Target, a response regulator from Hyphomicrobium (possibly just one domain of it): MKRCLIADHSEVVRKVARHYLESLSCEVVEARNADEALHVISTQNIAAVLLDWRLPGKTTVEFLSALRFSGIEHRPLVIYITTENDPADIRKAFAAGAHTYLLKPFDRESFTETMRNAALAPITVGGPSPTAGGSGYGHSDVHMPASASSMRP

Starting minibinder, 85 residues: QSGELSDEELAFLHRLQMRAERMAKKLAAAASSDNSKPVTAELIEELYERIDEAMDKAVERVQKTGKLDIEELAESMFNFLMELQ

In silico complex, binder last:
């Protein structure tokens, strides 16, 4: 069972994401701020982090930089959670180390599709690779793991 | 039921929270056009923290009473956002 971290200050968002992750057979850990999230990542084997765009304590770039400098051998897959399909913001998160993104509000379908495309679910669904719960960007200009399905029809 | 929210209740709360956050951002931007109070990251963060507190209280109320009055909650969040003006 993969262990996933929900890094979000909102209890509602954490409850929604927990329910969806548990439906995907993920073990869930929660953090309400950047310090808690980094502590969890440093002390546990976290497969994925759902990182909220306004996690208290650090900006997205600061958080991802702290993660890179931590020297962690098992870096989690980072799903950037944000409210706006703003290409500049999403590109900045991606450049800092986010692997994909998911727009709020998300529902079970958009959440599950994003997680499956990121290769966290046990079953791979043939969803669109360039869209991760929002308007898609091509991700050929960054080094992505094969979890986003590099097969192009 | 009591102490655990259904998927539908959680989805509703999630959408309501996002609508409140979008409105707070718009209200903060409108206030900054007052020339004397620019919108700052601190103001926006404070507005979001107030929304988070309201949502947390709503969750606690459902957990204690087993009831989610969707219309009452929506009105409460709307009234809260109007106080930000």
């Amino acid at each position: 069972m993969k262990r996933c971290l929900i890094a979000d200050h909102s209890e509602v968002v954490r409850k929604v994401a927990r329910h969806y992750l548990e439906s995907l057979s993920c073990e869930v850990v929660e953090a309400r701020n950047a310090d808690e999230a980094l502590h969890v990542i440093s002390t546990q084997n976290i497969a994925a982090v759902l990182l909220d765009w306004r996690l208290p304590g650090k900006t997205t770039v600061e958080f991802l930089s702290a993660l890179r400098f931590s020297g962690i051998e098992h870096r989690p897959l980072v799903i950037y959670i944000t409210t706006e399909n703003d290409p500049a913001d999403i590109r900045k998160a991606f450049a800092a180390g986010a692997h994909t993104y998911l727009l709020k509000p998300f529902d079970r379908e958009s959440f599950t599709e994003t997680m499956r495309n990121a290769a966290l679910a046990p079953i791979t669904v043939g969803g669109p690779s360039p869209t991760a719960g929002g308007s898609g960007y091509g991700h050929s200009d960054v080094h992505m793991p094969a979890s986003a399905s590099s097969m192009r029809p | 039921q009591s102490g655990e929210l259904s998927d539908e209740e959680l989805a509703f709360l999630h959408r309501l929270q996002m609508r409140a956050e979008r409105m707070a951002k718009k209200l903060a931007a409108a206030a900054s056009s007052d020339n004397s109070k620019p919108v700052t990251a601190e103001l926006i963060e404070e507005l979001y923290e107030r929304i988070d507190e309201a949502m947390d209280k709503a969750v606690e109320r459902v957990q204690k009473t087993g009831k989610l009055d969707i219309e009452e909650l929506a009105e409460s969040m709307f009234n809260f956002l109007m106080e930000l003006q």

The target site combines a helical face (E11, V12, K15, V16, H19, Y20 and nearby R108) with loops bearing H9, S10, W53 to T59, T83, E84 and K104 to F106. The binder meets it with its first two helices. Every structure and outcome here is computed, with no experiment behind it.

Mutations are always in the binder, and target residues are marked as such. Each design builds on the best so far, the baseline.

## Design 1

Problem: Is there a predicted binding penalty from M18N, Y48Q and D52L?

Solution: Yes, and the model cannot place the binder reliably. M18 lay against target K104 and P105, Y48 against target W53 and R54, and D52 bonded to target H9 and R54. Losing nonpolar surface or polar bonds could each be responsible.

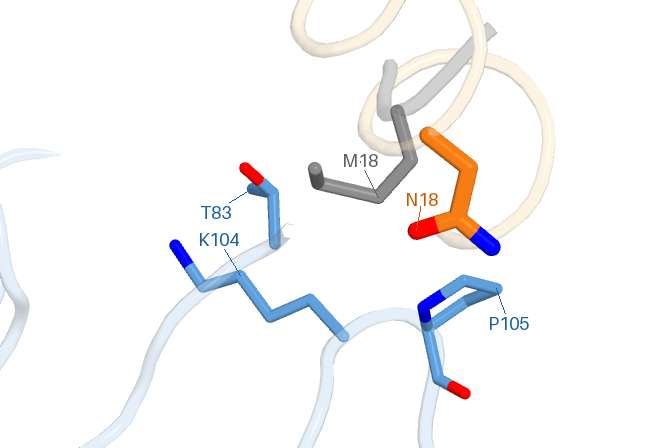
M18N overlaid on the earlier pose near target T83, K104 and P105, with the old side chain gray, the new one orange and target residues blue. Only one of the repeated predictions is pictured each time, with dashes for its possible hydrogen bonds; the discussion ignores those that don't recur across predictions.

## Design 2

Problem: What do D7E, Y48F and A74T do to predicted binding?

Solution: It becomes much stronger, making this the baseline. E7 keeps the salt bridge to target R108 and also reaches target H19 and Y20, hydrogen bonding to the histidine. Glutamate's extra carbon is the likeliest explanation, though it isn't tested alone. F48 keeps tyrosine's contacts, and T74 has no steady partner. Elsewhere, K25 gains a salt bridge to target E84.

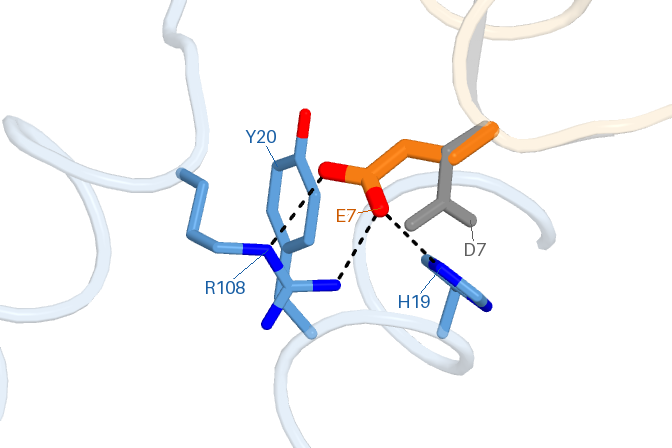
D7E beside target H19, Y20 and R108.

## Design 3

Problem: Does the E7D, L13Q, Q63E variant gain or lose predicted affinity?

Solution: It loses a great deal, and its placement becomes uncertain. Shortening E7 probably sacrifices its reach, while Q13 puts a polar group where leucine covered the greasy target V12. Q63 only grazed the target.

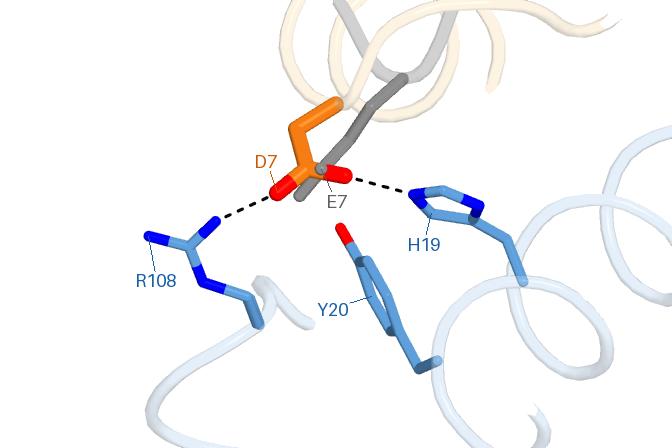
E7D beside target H19, Y20 and R108.

## Design 4

Problem: Is I44E expected to bind more tightly or more loosely than the baseline?

Solution: More tightly, so it carries forward. Neither side chain touches the target consistently here, so the contacts don't explain the gain.

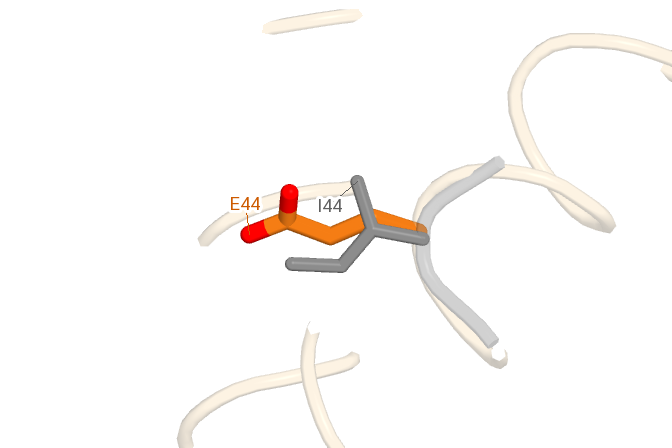
I44E, with no target residue close enough to draw.

## Design 5

Problem: How does predicted affinity change with E21R and E45K?

Solution: It falls. E21 brushed target T83 and E45 brushed target R54, and neither replacement finds a steady partner. Added positive charge near that arginine may be unwelcome, even though E44 now forms a salt bridge with it.

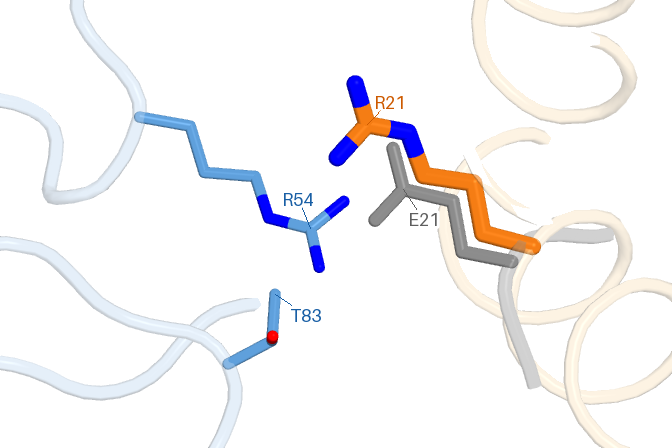
E21R near target R54 and T83.

## Design 6

Problem: Do L13K, H14E and K25R carry a predicted binding penalty?

Solution: A large one, with no dependable docking. L13 covered target V12, while H14 nestled among target V16, K104, P105 and F106, hydrogen bonding to the F106 backbone. Charges probably suit this largely nonpolar patch poorly. K25R, opposite target E84, at least preserves its charge.

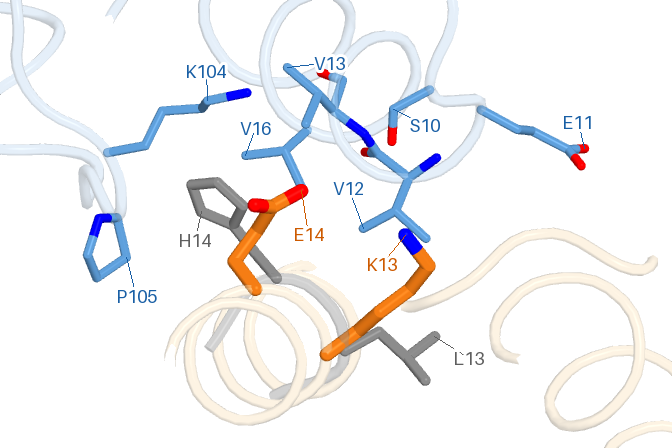
H14E and L13K overlaid on the earlier pose near target V12, V16, K104 and P105.

## Design 7

Problem: What follows for predicted binding from L5Q, E49A and V59L?

Solution: It weakens. Positions 5 and 49 give up only glancing contacts, and L59 extends valine's contact with target K15 to target E11 and V12. But L10 and H14 both lose touch with target V16, suggesting that the larger residue nudges helix 1 out of place.

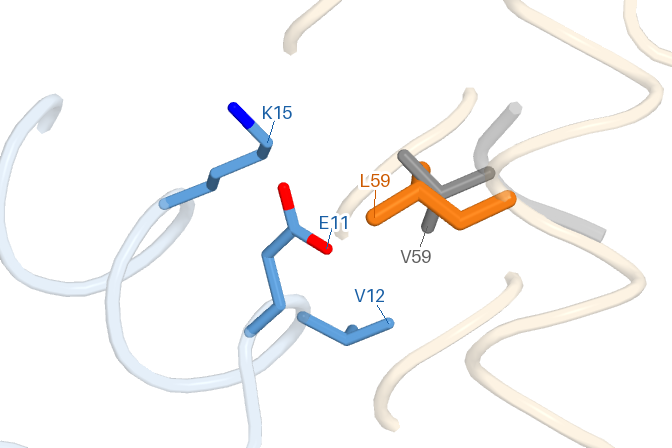
V59L beside target E11, V12 and K15.

## Design 8

Problem: Is predicted affinity gained or lost with L5F, H14Q and K25E?

Solution: Much is lost. Q14 keeps the hydrogen bond to the target F106 backbone but rests only on target P105, hinting that the histidine ring's fit matters beyond that bond. E25 forfeits the salt bridge to target E84. F5 settling against target K15 doesn't compensate.

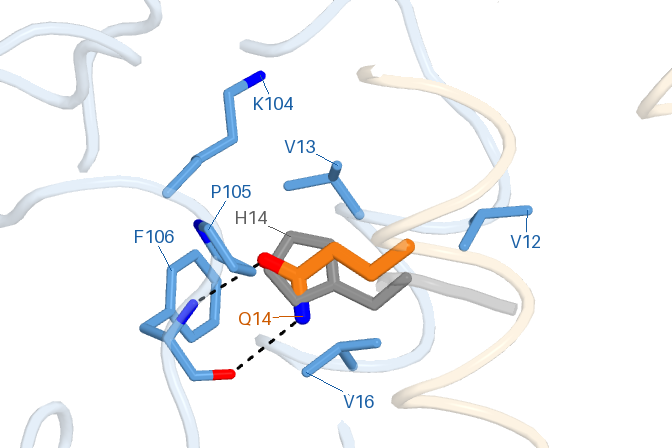
H14Q near target V16, K104, P105 and F106.

## Design 9

Problem: Should H14R bind more tightly or more loosely than the baseline?

Solution: Far more loosely, according to the model, which finds no convincing arrangement. This lone mutation shows that position 14 matters in its own right. Long, charged arginine presumably cannot fit where histidine sits between target V16 and the K104 to F106 loop.

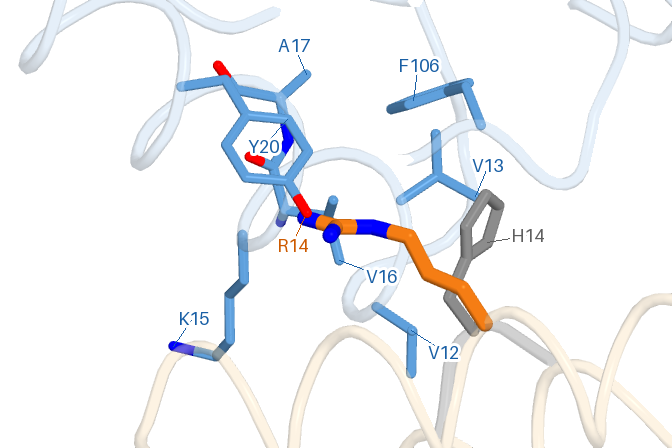
H14R overlaid on the earlier pose near target V16, Y20 and F106.

## Design 10

Problem: What happens to predicted affinity with E7Q, L13I and Q63A?

Solution: It drops sharply. Q7 hydrogen bonds to target H19 and R108, but loses the salt bridge and the contact with target Y20, suggesting that charge matters alongside length. I13 still touches target V12, and A63 loses a faint contact. The K25 bridge to target E84 also disappears, so blame may be shared.

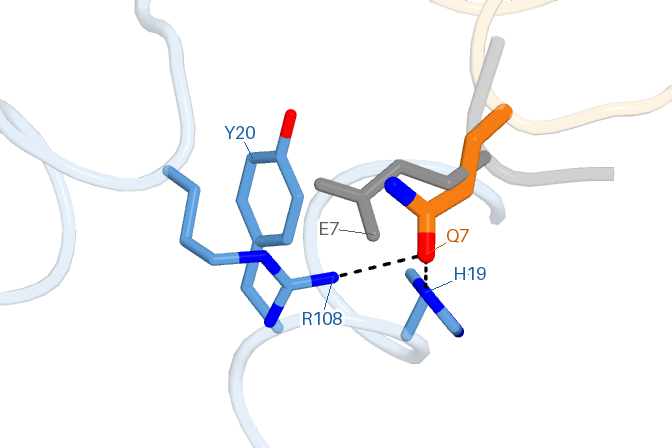
E7Q beside target H19, Y20 and R108.

## Design 11

Problem: Any predicted penalty from L13N, D52E and M55F?

Solution: Yes, a heavy one, and the binding mode is unresolved. L13 and M55 both leaned on target V12, so making one polar and the other a rigid ring may spoil that fit. E52 also lengthens the side chain that bonded to target H9 and R54.

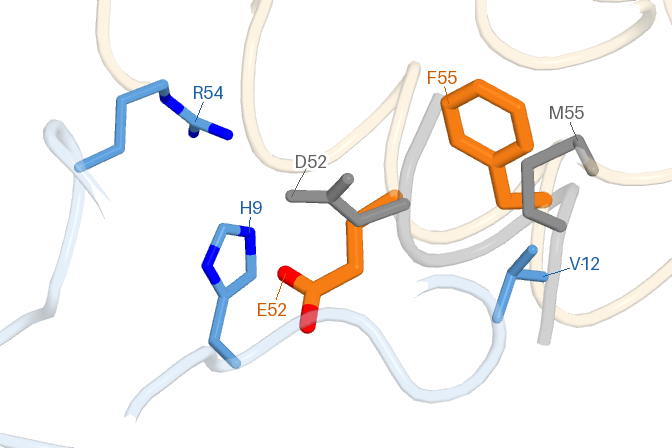
D52E and M55F overlaid on the earlier pose near target H9, V12 and R54.

## Design 12

Problem: How do E7K, L13A and E45K affect predicted binding?

Solution: It becomes much weaker, with no trustworthy placement. Both lysines replace acids near target arginines, R108 and R54 respectively, inviting repulsion. Alanine is probably too small to cover target V12 as L13 did.

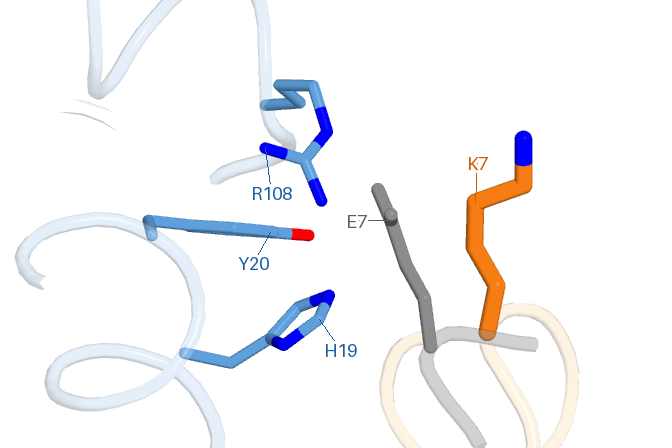
E7K beside target H19, Y20 and R108.

## Design 13

Problem: Does the L10K, H14M variant lose or gain predicted affinity?

Solution: It loses heavily, and the model cannot settle on a complex. L10 lay across target K15, V16 and H19, where lysine would bring like charge to a greasy contact. Methionine lacks both the ring and the hydrogen-bonding nitrogens of H14.

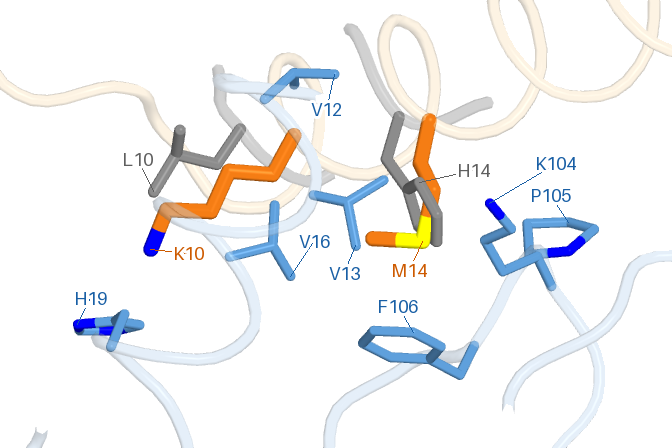
H14M and L10K near target V16, H19, P105 and F106.

## Design 14

Problem: Is binding predicted to tighten or loosen with E7R, E21A and D56P?

Solution: It loosens greatly, leaving the binder's position in doubt. R7 would face target R108 with like charge. P56 removes an acid close to target E11, but proline may disrupt helix 2. E21 had only a marginal contact to lose.

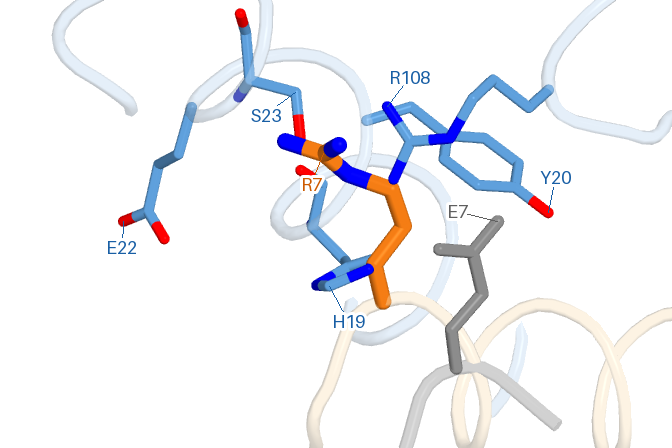
E7R overlaid on the earlier pose near target H19, Y20 and R108.

## Design 15

Problem: How does predicted affinity respond to R22K and D52N?

Solution: It rises, giving a new baseline. N52 gives up aspartate's salt bridge to target R54, but keeps the hydrogen bond to target H9 and now rests against that residue too. A snug polar fit may count for more than charge here. K22 loses arginine's light touch on target P105.

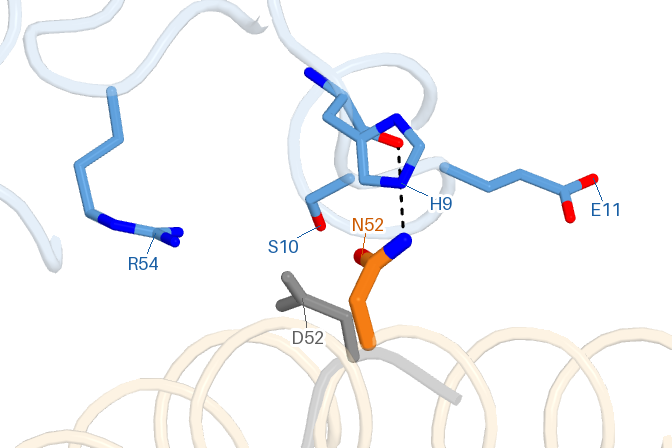
D52N beside target H9, S10, E11 and R54.

## Design 16

Problem: Is a binding penalty predicted for E7R, L13F and E45Q?

Solution: Yes, a severe one, without a credible docked structure. The baseline's salt bridges from E7 to target R108 and from E45 to target R54 both lose their acids. Phenylalanine may also be too bulky against target V12.

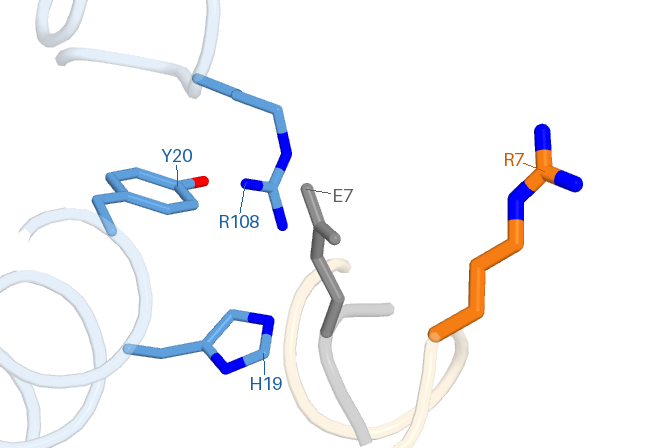
E7R beside target H19, Y20 and R108.

## Design 17

Problem: What do K25M, A41R and D56H mean for predicted binding?

Solution: It strengthens, and all three are kept. H56 replaces a like-charge encounter with a hydrogen bond to target E11, a plausible source of the gain. M25 trades the salt bridge to target E84 for contact with target W53. R41 sits near the similarly charged target R54, an apparent drawback. Elsewhere, E21 and F48 both engage target H9.

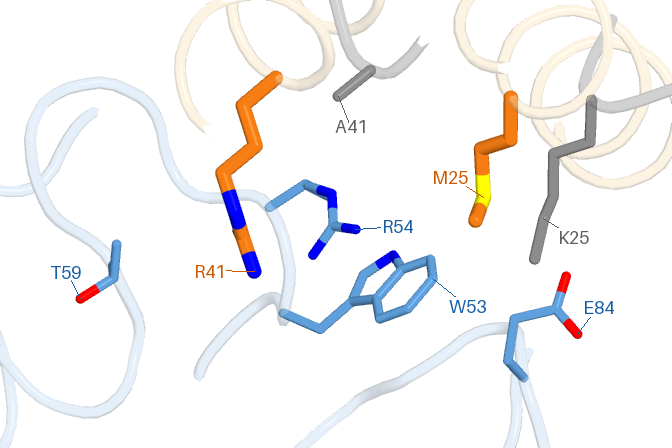
K25M and A41R near target W53, R54, T59 and E84.

## Design 18

Problem: Do M18I, S33A and N79K add to predicted affinity or subtract from it?

Solution: They add to it, and this becomes the baseline. I18 lies against target K104 and P105 just as methionine did, while positions 33 and 79 make no lasting contact. A stiffer hydrophobic side chain might help, but the contacts leave the cause open.

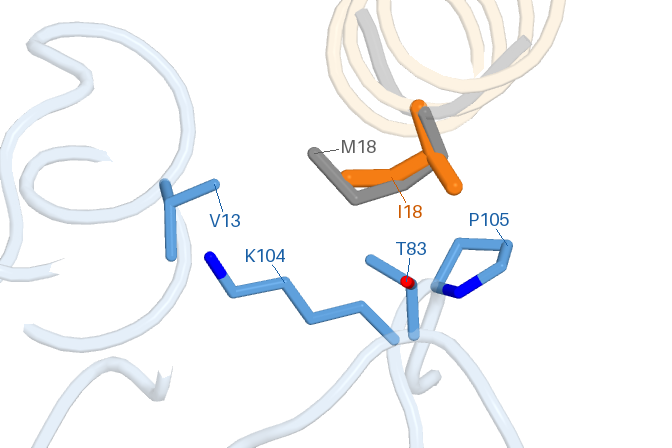
M18I near target V13, T83, K104 and P105.

## Design 19

Problem: With E7D, L10A and E21V, is modelled binding tighter or looser?

Solution: Much looser. D7 holds on to target H19 but loses target Y20 and R108. A10 merely skims target V12 and V16, where leucine spanned target K15, V16 and H19. V21 cannot keep the hydrogen bond to target H9. All three shorter side chains give up contacts, and each may contribute.

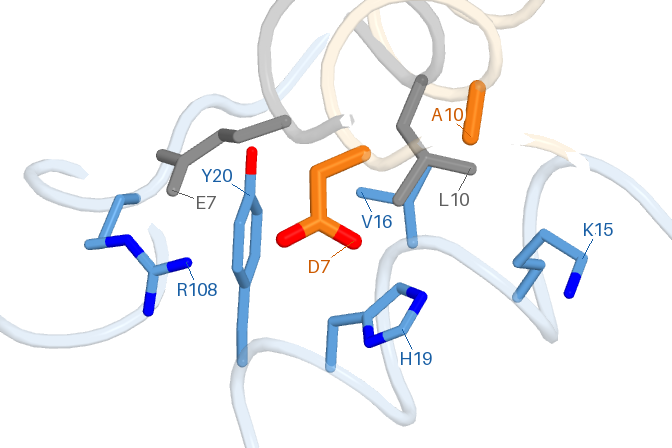
E7D and L10A near target K15, V16, H19, Y20 and R108.

## What this target wants

Design 18 is the best overall, with a confidently modelled interface and much stronger predicted binding than the start.

Final sequence: QSGELSEEELAFLHRLQIRAEKMAMKLAAAASADNSKPVTRELEEELFERINEAMHKAVERVQKTGKLDIEELTESMFKFLMELQ

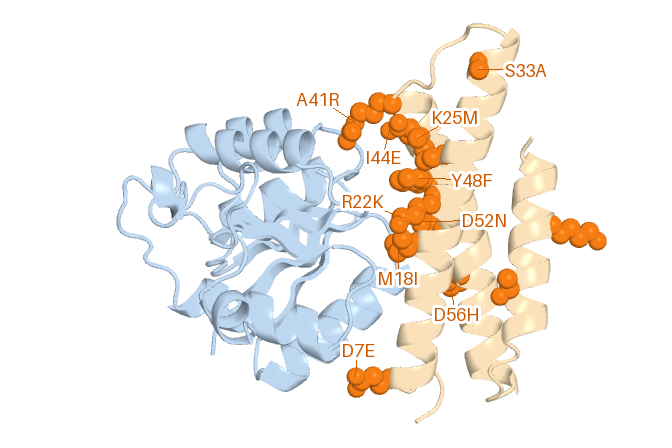
The final complex, with the target pale blue, the binder pale orange and side chains that differ from the start as orange spheres.

On helix 1, the predictions favor glutamate at 7, long enough and suitably charged to join target H19, Y20 and R108. They favor leucines at 10 and 13 over target V16 and V12, histidine at 14 against the target's P105 and F106, and a hydrophobic residue at 18 on target K104 and P105. The evidence for H14 is the most direct, since most other mutations come in groups.

On helix 2, they favor an aromatic residue at 48 near target H9 and R54, asparagine at 52 bonding to target H9, methionine at 55 on target V12, and histidine at 56 opposite target E11. Glutamate at 44 helps, and in the final model it forms a salt bridge with target R54.

They argue against shortening, neutralizing or reversing the charge of E7, placing charged or polar residues on the target's valine patch, replacing H14, and putting positive charge at 21 or 45. Salt bridges are not all equal: designs that give up those at 25 and 52 can still improve, while every design that changes E7 fares far worse.